Lab notebook: nanobody mutants against the protease Prp

The target was the ribosomal processing cysteine protease Prp from a Tissierellia bacterium; the sequence used may be one domain of it.

Target sequence, numbered from its first residue: MIKVVFEQEDDYILAFSSKGHAGLAAEGEDIVCAAVSALLFSVVNTLDHYRAMIDLRMSDKGYLRCEIKEGHRDKEIQAILQVAKVGIDSIVQEYSQYISVVVIDRRIMSC

Starting binder, a nanobody (VHH), numbered sequentially along the chain: QVQLVESGGGLVQAGGSLRLSCAASGRIDDDYTMGWFRQAPGKEREFVAAIRLRGDYLYYADSVKGRFTISRDNAKNTVYLQMNSLKPEDTAVYYCAAIRTKSPGPFRADEYDYWGQGTQVTVSS

Predicted complex (target, then binder):
Amino acid sequence: MIKVVFEQEDDYILAFSSKGHAGLAAEGEDIVCAAVSALLFSVVNTLDHYRAMIDLRMSDKGYLRCEIKEGHRDKEIQAILQVAKVGIDSIVQEYSQYISVVVIDRRIMSC
Amino acid sequence: QVQLVESGGGLVQAGGSLRLSCAASGRIDDDYTMGWFRQAPGKEREFVAAIRLRGDYLYYADSVKGRFTISRDNAKNTVYLQMNSLKPEDTAVYYCAAIRTKSPGPFRADEYDYWGQGTQVTVSS
Repeated sequence: MIKVVFEQEDDYILAFSSKGHAGLAAEGEDIVCAAVSALLFSVVNTLDHYRAMIDLRMSDKGYLRCEIKEGHRDKEIQAILQVAKVGIDSIVQEYSQYISVVVIDRRIMSC
Repeated sequence: QVQLVESGGGLVQAGGSLRLSCAASGRIDDDYTMGWFRQAPGKEREFVAAIRLRGDYLYYADSVKGRFTISRDNAKNTVYLQMNSLKPEDTAVYYCAAIRTKSPGPFRADEYDYWGQGTQVTVSS
């Protein structure tokens, strides 16, 4: 199962991560992995094109974490991050047995 | 146009640490990704870690995540691989590689244009 996490403050997204799905799984899982990868890579590349101050961590087995270091509340940056959120939600609606999404409030996590 | 020189390899006992360095010279700028691959005898070259010279973009093979750390010297075109908790299966020739960043997949050896000579890392049990 693929797990996607969005971290936010005051309804502003500041980070997202994806992990899970390793090796050969059920047939539907391969399609979902491709969809998630294409979506999240496009979002990261668009953030980079806009010179967003990001911290990116990736592995060769499907782990990805993208965090906005500064200026995450900019209108343009939030619009790009919302593409990730809306796209993941749409994939979950169709493929809920293969992917889950969690939204975490960063301030609550500090405890 | 880009030349890469590795250093820091050697023999170490299992559980130990080594730090590899890769100095880049020539026509290299912050649009490059530099990384490490390794090749054990009888095996294909395997991705280890990479770093884009602009920003905080870090890439790791899952097999080394949490044990190895890639970093760079901001004042020099030098990349470091800190290898901790070394295991005998980490024994290999380690190669530094570089590519002008344009691909989302820094994980494949055939995407890299520039290569160093390699440095031997041997982890004894």

The structures described here were computed, and so were the effects on binding, which may be plausible but have not been measured.

1. The first mutant carried R52L. Arg52 of the binder, in CDR2, formed a salt bridge with Asp48, on a helix of the target. The mutant scored far below the template, which stayed as it was. No trustworthy placement of the mutant emerged, so Leu52's contacts could not be read. The likely reason is charge: leucine cannot pair with an aspartate.

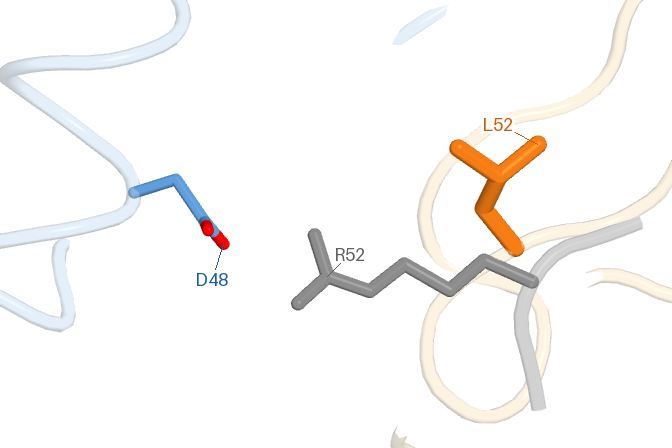
Close-up of R52L, laid onto the earlier design's pose, with the old side chain gray, the new one orange and target Asp48 blue. Throughout, dashed lines are the polar contacts of just the one model drawn; the text goes by what most predictions agree on, which may be fewer bonds.

2. Y57A/L58Q changed two neighbours in CDR2. Binder Tyr57 hydrogen-bonded to target Asp48 and packed against Asp48, Ile54 and Leu56; binder Leu58 lay on target Arg57 and made backbone hydrogen bonds with Leu56 and Met58. The double mutant underperformed the template in silico by a wide margin, and the template was kept. Its pose was too uncertain to show new contacts. Losing the large aromatic side chain may have contributed, but the pair cannot be separated here.

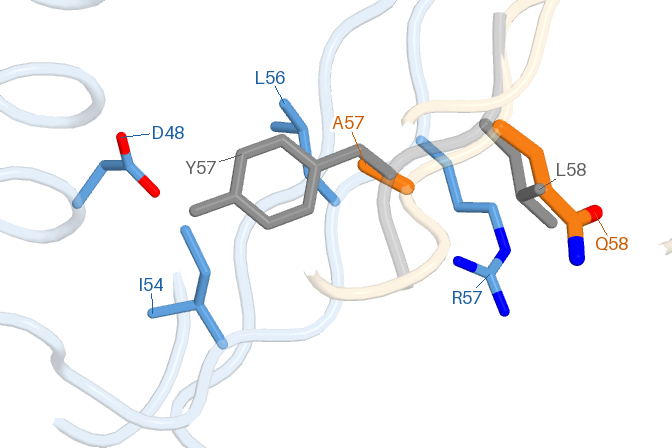
Close-up of Y57A/L58Q, laid onto the earlier design's pose, with target Asp48, Ile54, Leu56 and Arg57.

3. R54Q altered another CDR2 arginine. Binder Arg54 formed a salt bridge with target Asp48 while lying against target Arg51, a residue of like charge. This mutant was predicted to impair binding severely, so the template did not change. The model gave no dependable position for Gln54. Glutamine is polar but uncharged, and the lost attraction to Asp48 probably mattered more than any relief from the nearby Arg51.

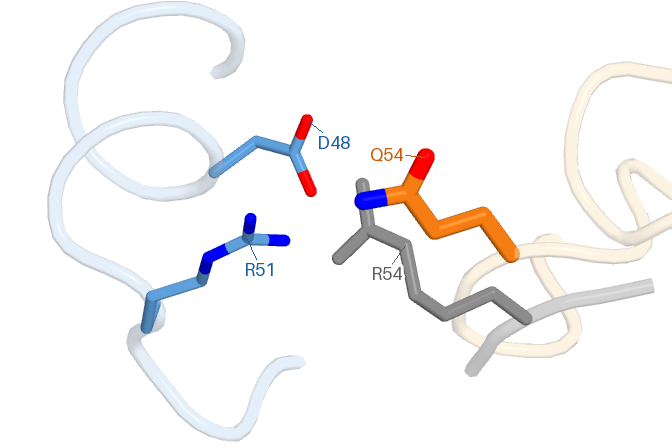
Close-up of R54Q, with target Asp48 and Arg51.

4. Y57L replaced binder Tyr57 alone, the residue that bonded to target Asp48 and packed on Ile54 and Leu56. The mutant scored far below the template, which was retained. With no reliable pose, Leu57's contacts remained unknown. Leucine keeps some greasy bulk but has neither the hydroxyl nor the aromatic ring, and one or both seem to have been needed.

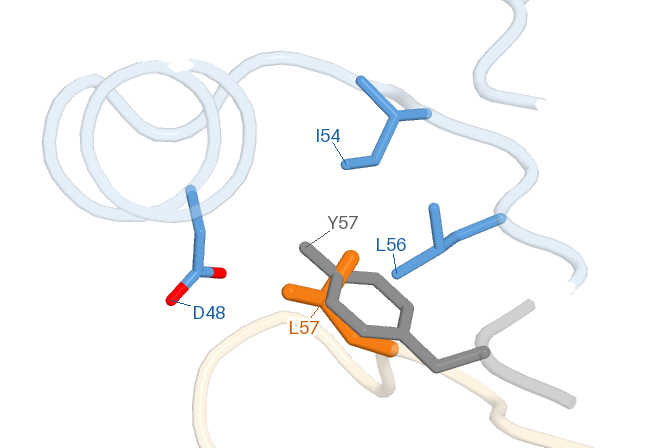
Close-up of Y57L, with target Asp48, Ile54 and Leu56.

5. L58M/F107P joined a CDR2 mutation to one in CDR3. Binder Leu58 covered target Arg57 and shared backbone hydrogen bonds with Leu56 and Met58; binder Phe107 packed on target Met58, Ser59 and Asp60. In silico, the double mutant fell far short of the template, which went forward unaltered. The predicted complex was too unsure to reveal new contacts. Proline lacks phenylalanine's aromatic ring, a possible factor, though the two mutations were not separated.

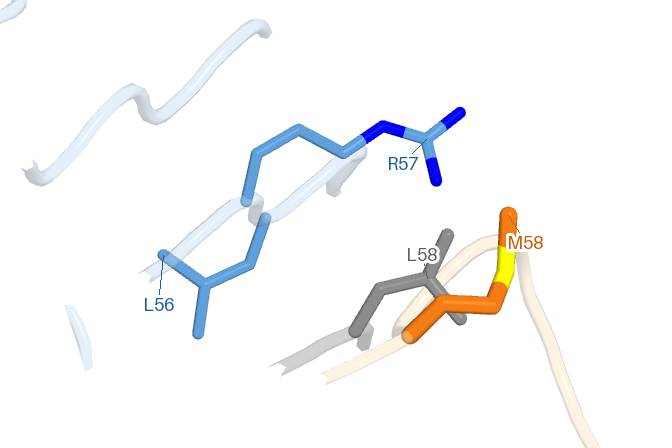
Close-up of L58M, with target Leu56 and Arg57.

6. Y59K/F107I again paired CDR2 with CDR3. Binder Tyr59 packed on target Leu56 and Met58, and binder Phe107 on Met58, Ser59 and Asp60. The mutant was predicted to impair binding by a large margin, leaving the template in place. No firm pose was available for either new side chain. Both mutations removed an aromatic ring from the area around Met58, which may explain the drop without showing which one mattered more.

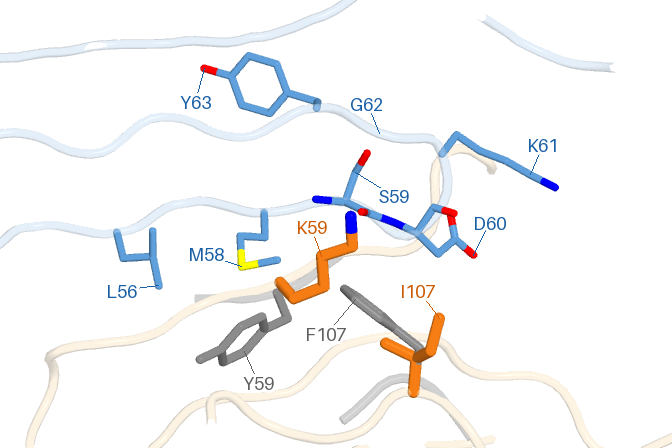
Close-up of Y59K/F107I, laid onto the earlier design's pose, with target Leu56, Met58, Ser59, Asp60, Lys61, Gly62 and Tyr63.

7. R54D/D56W changed two charged CDR2 residues. Binder Arg54 paired with target Asp48. Binder Asp56 formed a salt bridge with target Lys69 and a backbone hydrogen bond with Leu56, but also lay against the like-charged Asp55. The double mutant scored far below the template, which was not replaced. Its placement was not credible enough to assign contacts. Asp54 would bring a negative charge towards Asp48, a plausible source of repulsion; the share due to Trp56 is unknown.

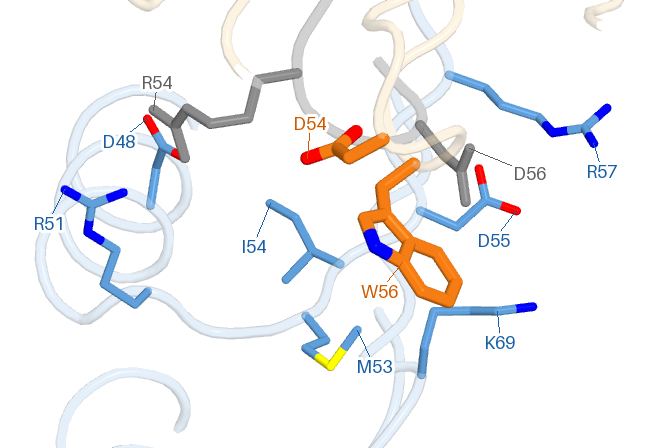
Close-up of R54D/D56W, with target Asp48, Arg51, Met53, Ile54, Asp55, Arg57 and Lys69.

8. Y57M tested a long, flexible side chain where binder Tyr57 had bonded to target Asp48 and packed on Ile54 and Leu56. It underperformed the template in silico by a wide margin, and the template stood. Met57 could not be placed with confidence. Like leucine, methionine is nonpolar and lacks both hydroxyl and ring, so the same inference applies.

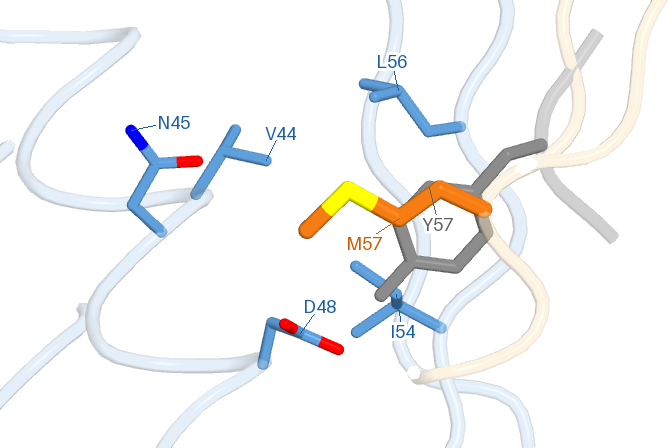
Close-up of Y57M, with target Val44, Asn45, Asp48, Ile54 and Leu56.

9. Y59K was made alone, replacing the binder tyrosine that packed on target Leu56 and Met58. The mutant was predicted to bind far less well than the template, which remained in use. Its contacts could not be determined from so doubtful a pose. A charged lysine is probably a poor substitute for an aromatic ring beside two nonpolar side chains. This mutation alone was enough for a large predicted loss, so the part played by F107I in the earlier pair stayed open.

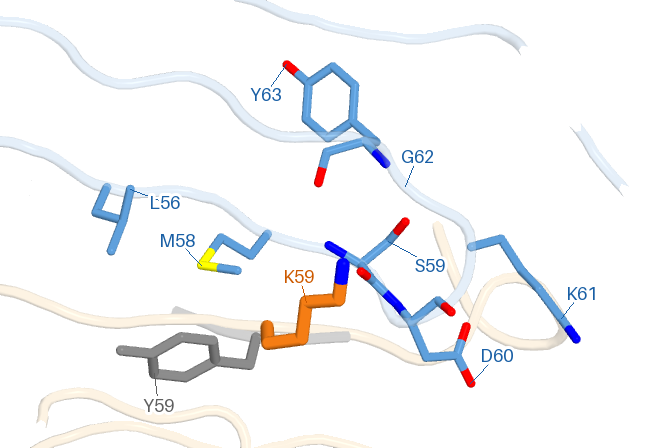
Close-up of Y59K, laid onto the earlier design's pose, with target Leu56, Met58, Ser59, Asp60, Lys61, Gly62 and Tyr63.

10. Y57V put a small, branched side chain in place of binder Tyr57, with its hydrogen bond to target Asp48 and its packing on Ile54 and Leu56. The mutant scored far below the template, which was carried on. Once more the model was too uncertain for Val57's surroundings to be described. Valine is smaller than tyrosine and cannot hydrogen-bond through its side chain, which fits the predicted loss.

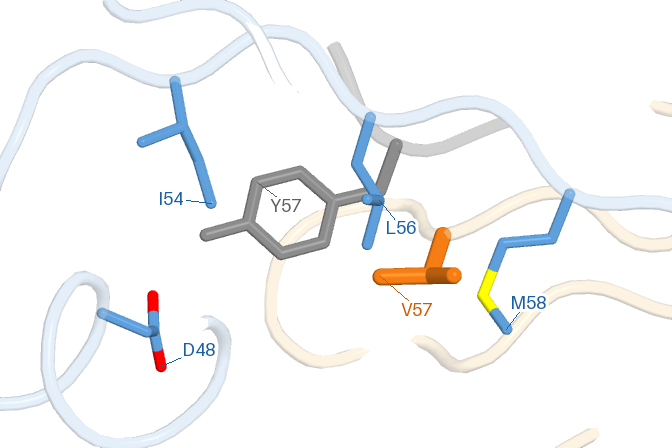
Close-up of Y57V, with target Asp48, Ile54, Leu56 and Met58.

11. L58E placed an acid where binder Leu58 had lain on target Arg57, between backbone hydrogen bonds to Leu56 and Met58. Predicted binding was strongly impaired, and the template was unchanged. There was no secure pose from which to read Glu58's contacts. An attraction to Arg57 might have been hoped for, but the cost of putting a charge in a nonpolar residue's place probably outweighed it.

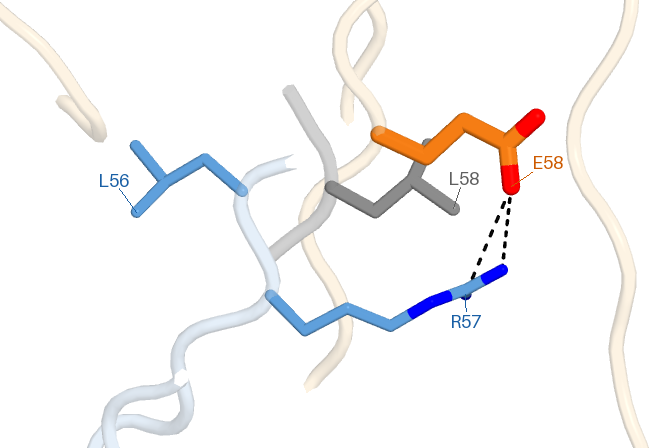
Close-up of L58E, with target Leu56 and Arg57.

12. D56N removed the negative charge of binder Asp56, which had paired with target Lys69, lain against target Asp55 and made a backbone hydrogen bond with Leu56. The mutant outperformed the template in silico and became the new template. Asn56 itself showed no lasting contact, and Tyr59 and Phe107 lost their packing on target Leu56 and Met58, respectively. The contacts therefore do not explain the gain; less repulsion from Asp55 is one possibility.

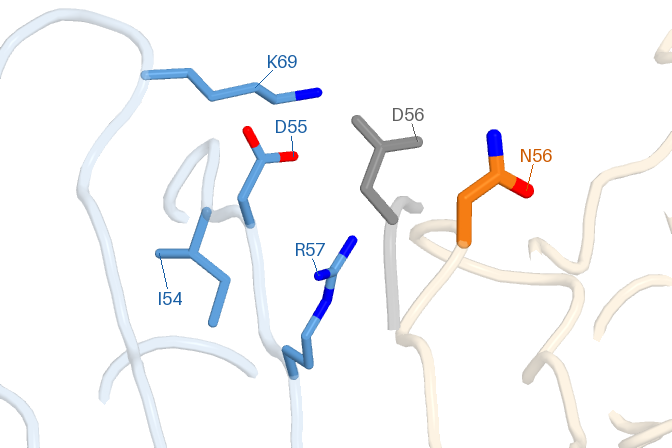
Close-up of D56N, with target Ile54, Asp55, Arg57 and Lys69.

13. T101Y/S103A changed two CDR3 residues, neither of which had a steady contact with the target. The mutant scored above the template and replaced it. Tyr101 now packed on target Asp48, and Ala103 came just within reach of Asn45. Binder Asn56 also gained a hydrogen bond and packing with target Asp55, plus a backbone hydrogen bond with Leu56. The larger aromatic side chain at 101 probably helped by adding contact area, but the two mutations arrived together.

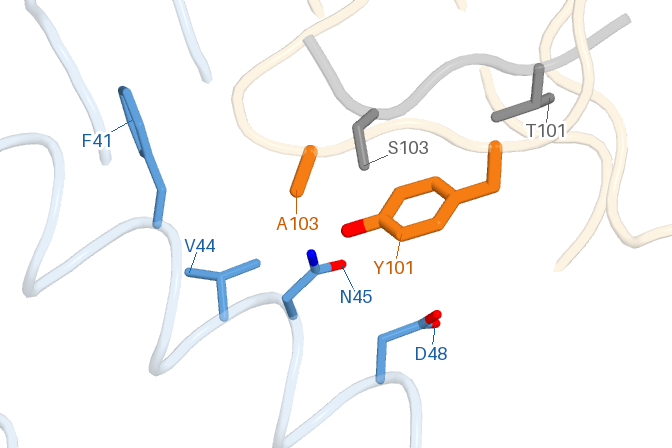
Close-up of T101Y/S103A, with target Phe41, Val44, Asn45 and Asp48.

14. R54E reversed the charge of binder Arg54, which in this template still paired with target Asp48 near the like-charged Arg51. The mutant was predicted to bind far more weakly, so the template was retained. The binder shifted in the model, and Glu54 held no steady contact with the target. Repulsion between Glu54 and Asp48 is the likely reason.

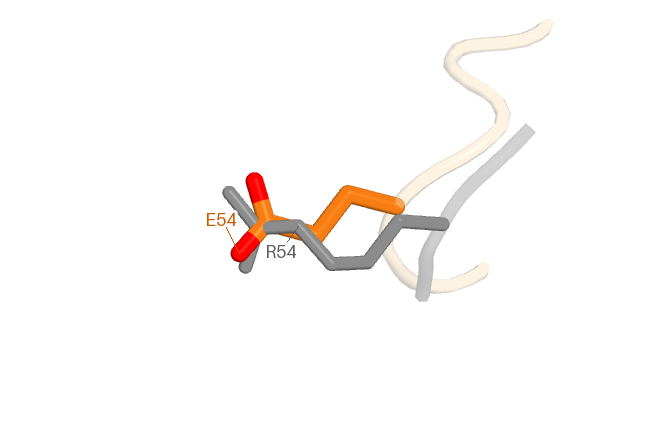
Close-up of R54E, with the old binder laid onto the new pose and no target residue near enough to be drawn.

15. P104G altered CDR3, where binder Pro104 packed on target Phe41. The mutant was predicted to improve binding and became the template. Gly104 made only slight contact with target Phe41 and Met58, while neighbouring Ala103 now packed on Phe41. Glycine is smaller and more flexible than proline, which may have let the loop settle so that Ala103 could take over this contact.

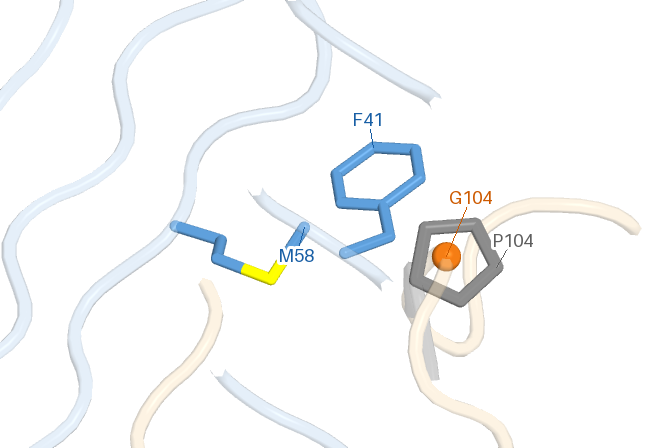
Close-up of P104G, with target Phe41 and Met58.

16. F107D replaced the CDR3 phenylalanine that packed on target Met58, Ser59 and Asp60. The mutant underperformed the template in silico by a wide margin, and the template was kept. Asp107 had no reliably modelled position. It would have exchanged an aromatic ring for a negative charge near target Asp60, an unfavourable change on both counts.

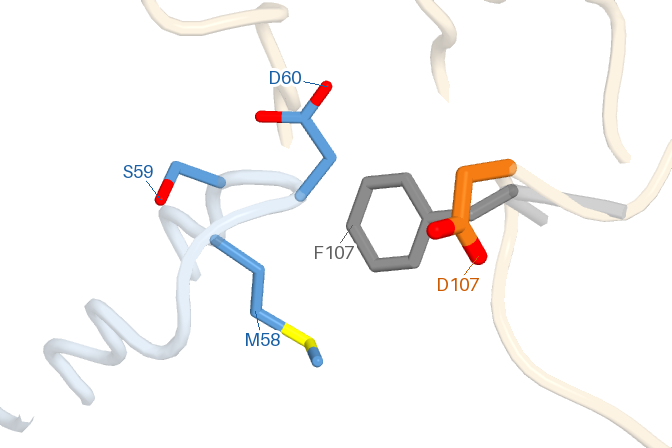
Close-up of F107D, laid onto the earlier design's pose, with target Met58, Ser59 and Asp60.

17. N56F/Y101M combined CDR2 and CDR3. Binder Asn56 hydrogen-bonded to target Asp55, packed on it, and made a backbone hydrogen bond with Leu56; binder Tyr101 packed on target Asp48. The mutant scored far below the template, which did not change. Phe56 kept the backbone bond and packed on Asp55 and Lys69, but Met101 hardly reached Asp48, and Ala103 lost its packing on Phe41 and Asn45. The weaker CDR3 contacts may account for the drop, although Phe56 could also have contributed.

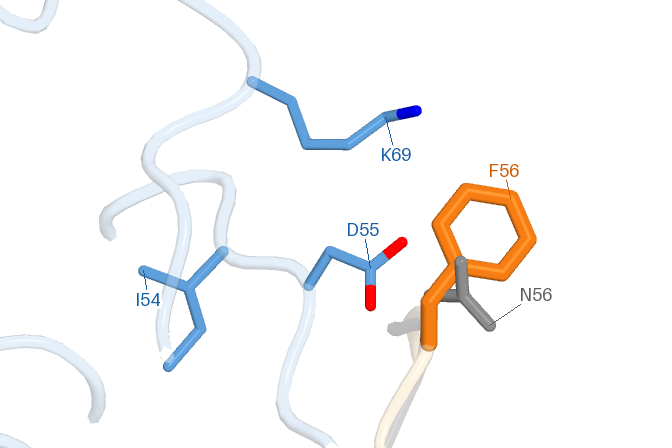
Close-up of N56F, with target Ile54, Asp55 and Lys69.

18. R54T shortened binder Arg54, which formed the salt bridge with target Asp48 and packed on Arg51. The mutant scored plainly below the template, and the template was retained. Thr54 had no lasting contact with the target. Threonine is short and uncharged, so it probably could not replace the arginine's reach or its charge.

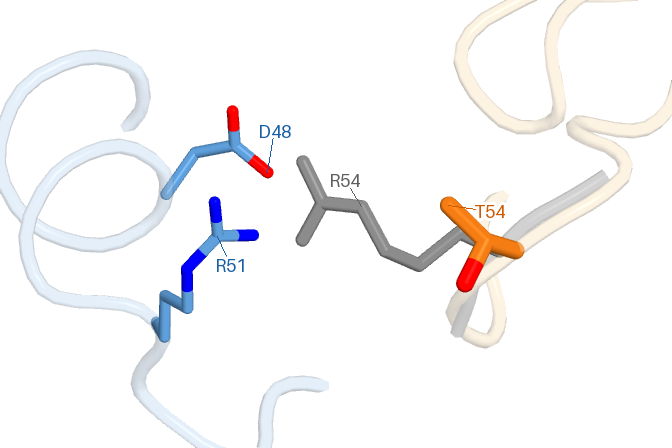
Close-up of R54T, with target Asp48 and Arg51.

19. Y101M was made alone, replacing the binder tyrosine that packed on target Asp48. It was predicted to impair binding severely, leaving the template in place. Met101 only grazed target Asn45 and Asp48, and Ala103 again lost its packing on Phe41 and Asn45. Methionine lacks tyrosine's ring and hydroxyl, which may explain the weaker hold. Y101M was thus enough by itself for a large predicted loss, and the effect of N56F remained unresolved.

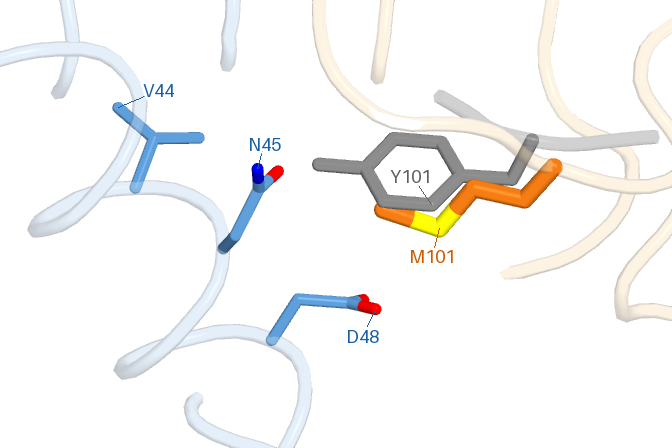
Close-up of Y101M, with target Val44, Asn45 and Asp48.

The best design overall was the P104G mutant, which carried D56N/T101Y/S103A/P104G relative to the starting binder. It was predicted to bind far better than the start, with a confidently modelled interface.

Final binder sequence: QVQLVESGGGLVQAGGSLRLSCAASGRIDDDYTMGWFRQAPGKEREFVAAIRLRGNYLYYADSVKGRFTISRDNAKNTVYLQMNSLKPEDTAVYYCAAIRYKAGGPFRADEYDYWGQGTQVTVSS

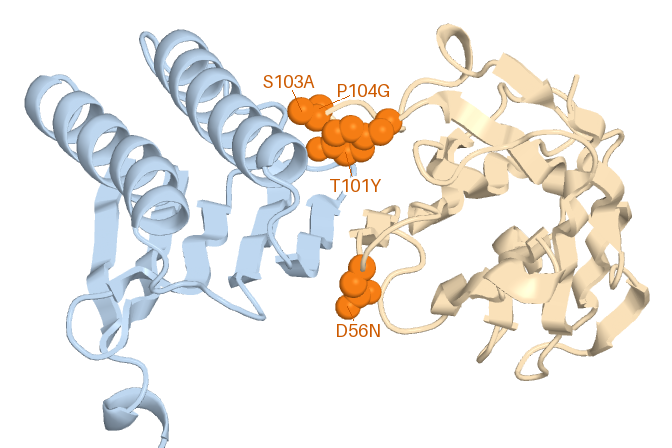
The whole final complex, with the target pale blue, the binder pale orange and the side chains that differ from the start shown as orange spheres.

What the predictions favor against this target is a CDR2 that offers positive charge to Asp48 and fits closely along the strand from Asp55 to Ser59. Position 52 favors arginine over leucine, the only alternative tried. Position 54 also favors arginine: glutamine, glutamate and threonine each scored lower alone, so neutral or acidic side chains are best avoided. Position 57 calls for tyrosine, since leucine, methionine and valine all failed to replace it in the predictions. Position 58 favors a nonpolar leucine over glutamate, while methionine and glutamine were tried only in pairs. Position 59 favors tyrosine over lysine.

At position 56, neutral asparagine was preferred to aspartate, which lies close to the target's own Asp55; tryptophan and phenylalanine were never tested alone. In CDR3, position 107 favors an aromatic phenylalanine over an acid, with isoleucine and proline unresolved. Position 101 favors tyrosine over methionine, and its packing on Asp48 appears to go with that of Ala103 on Phe41 and Asn45. Alanine at 103 came in together with Tyr101, so its own value is uncertain. Glycine was preferred to proline at 104. Above all, the predictions warn against placing negative charge near Asp48 or Asp60, and against giving up the aromatic side chains at 57, 59, 101 and 107 without testing each change alone.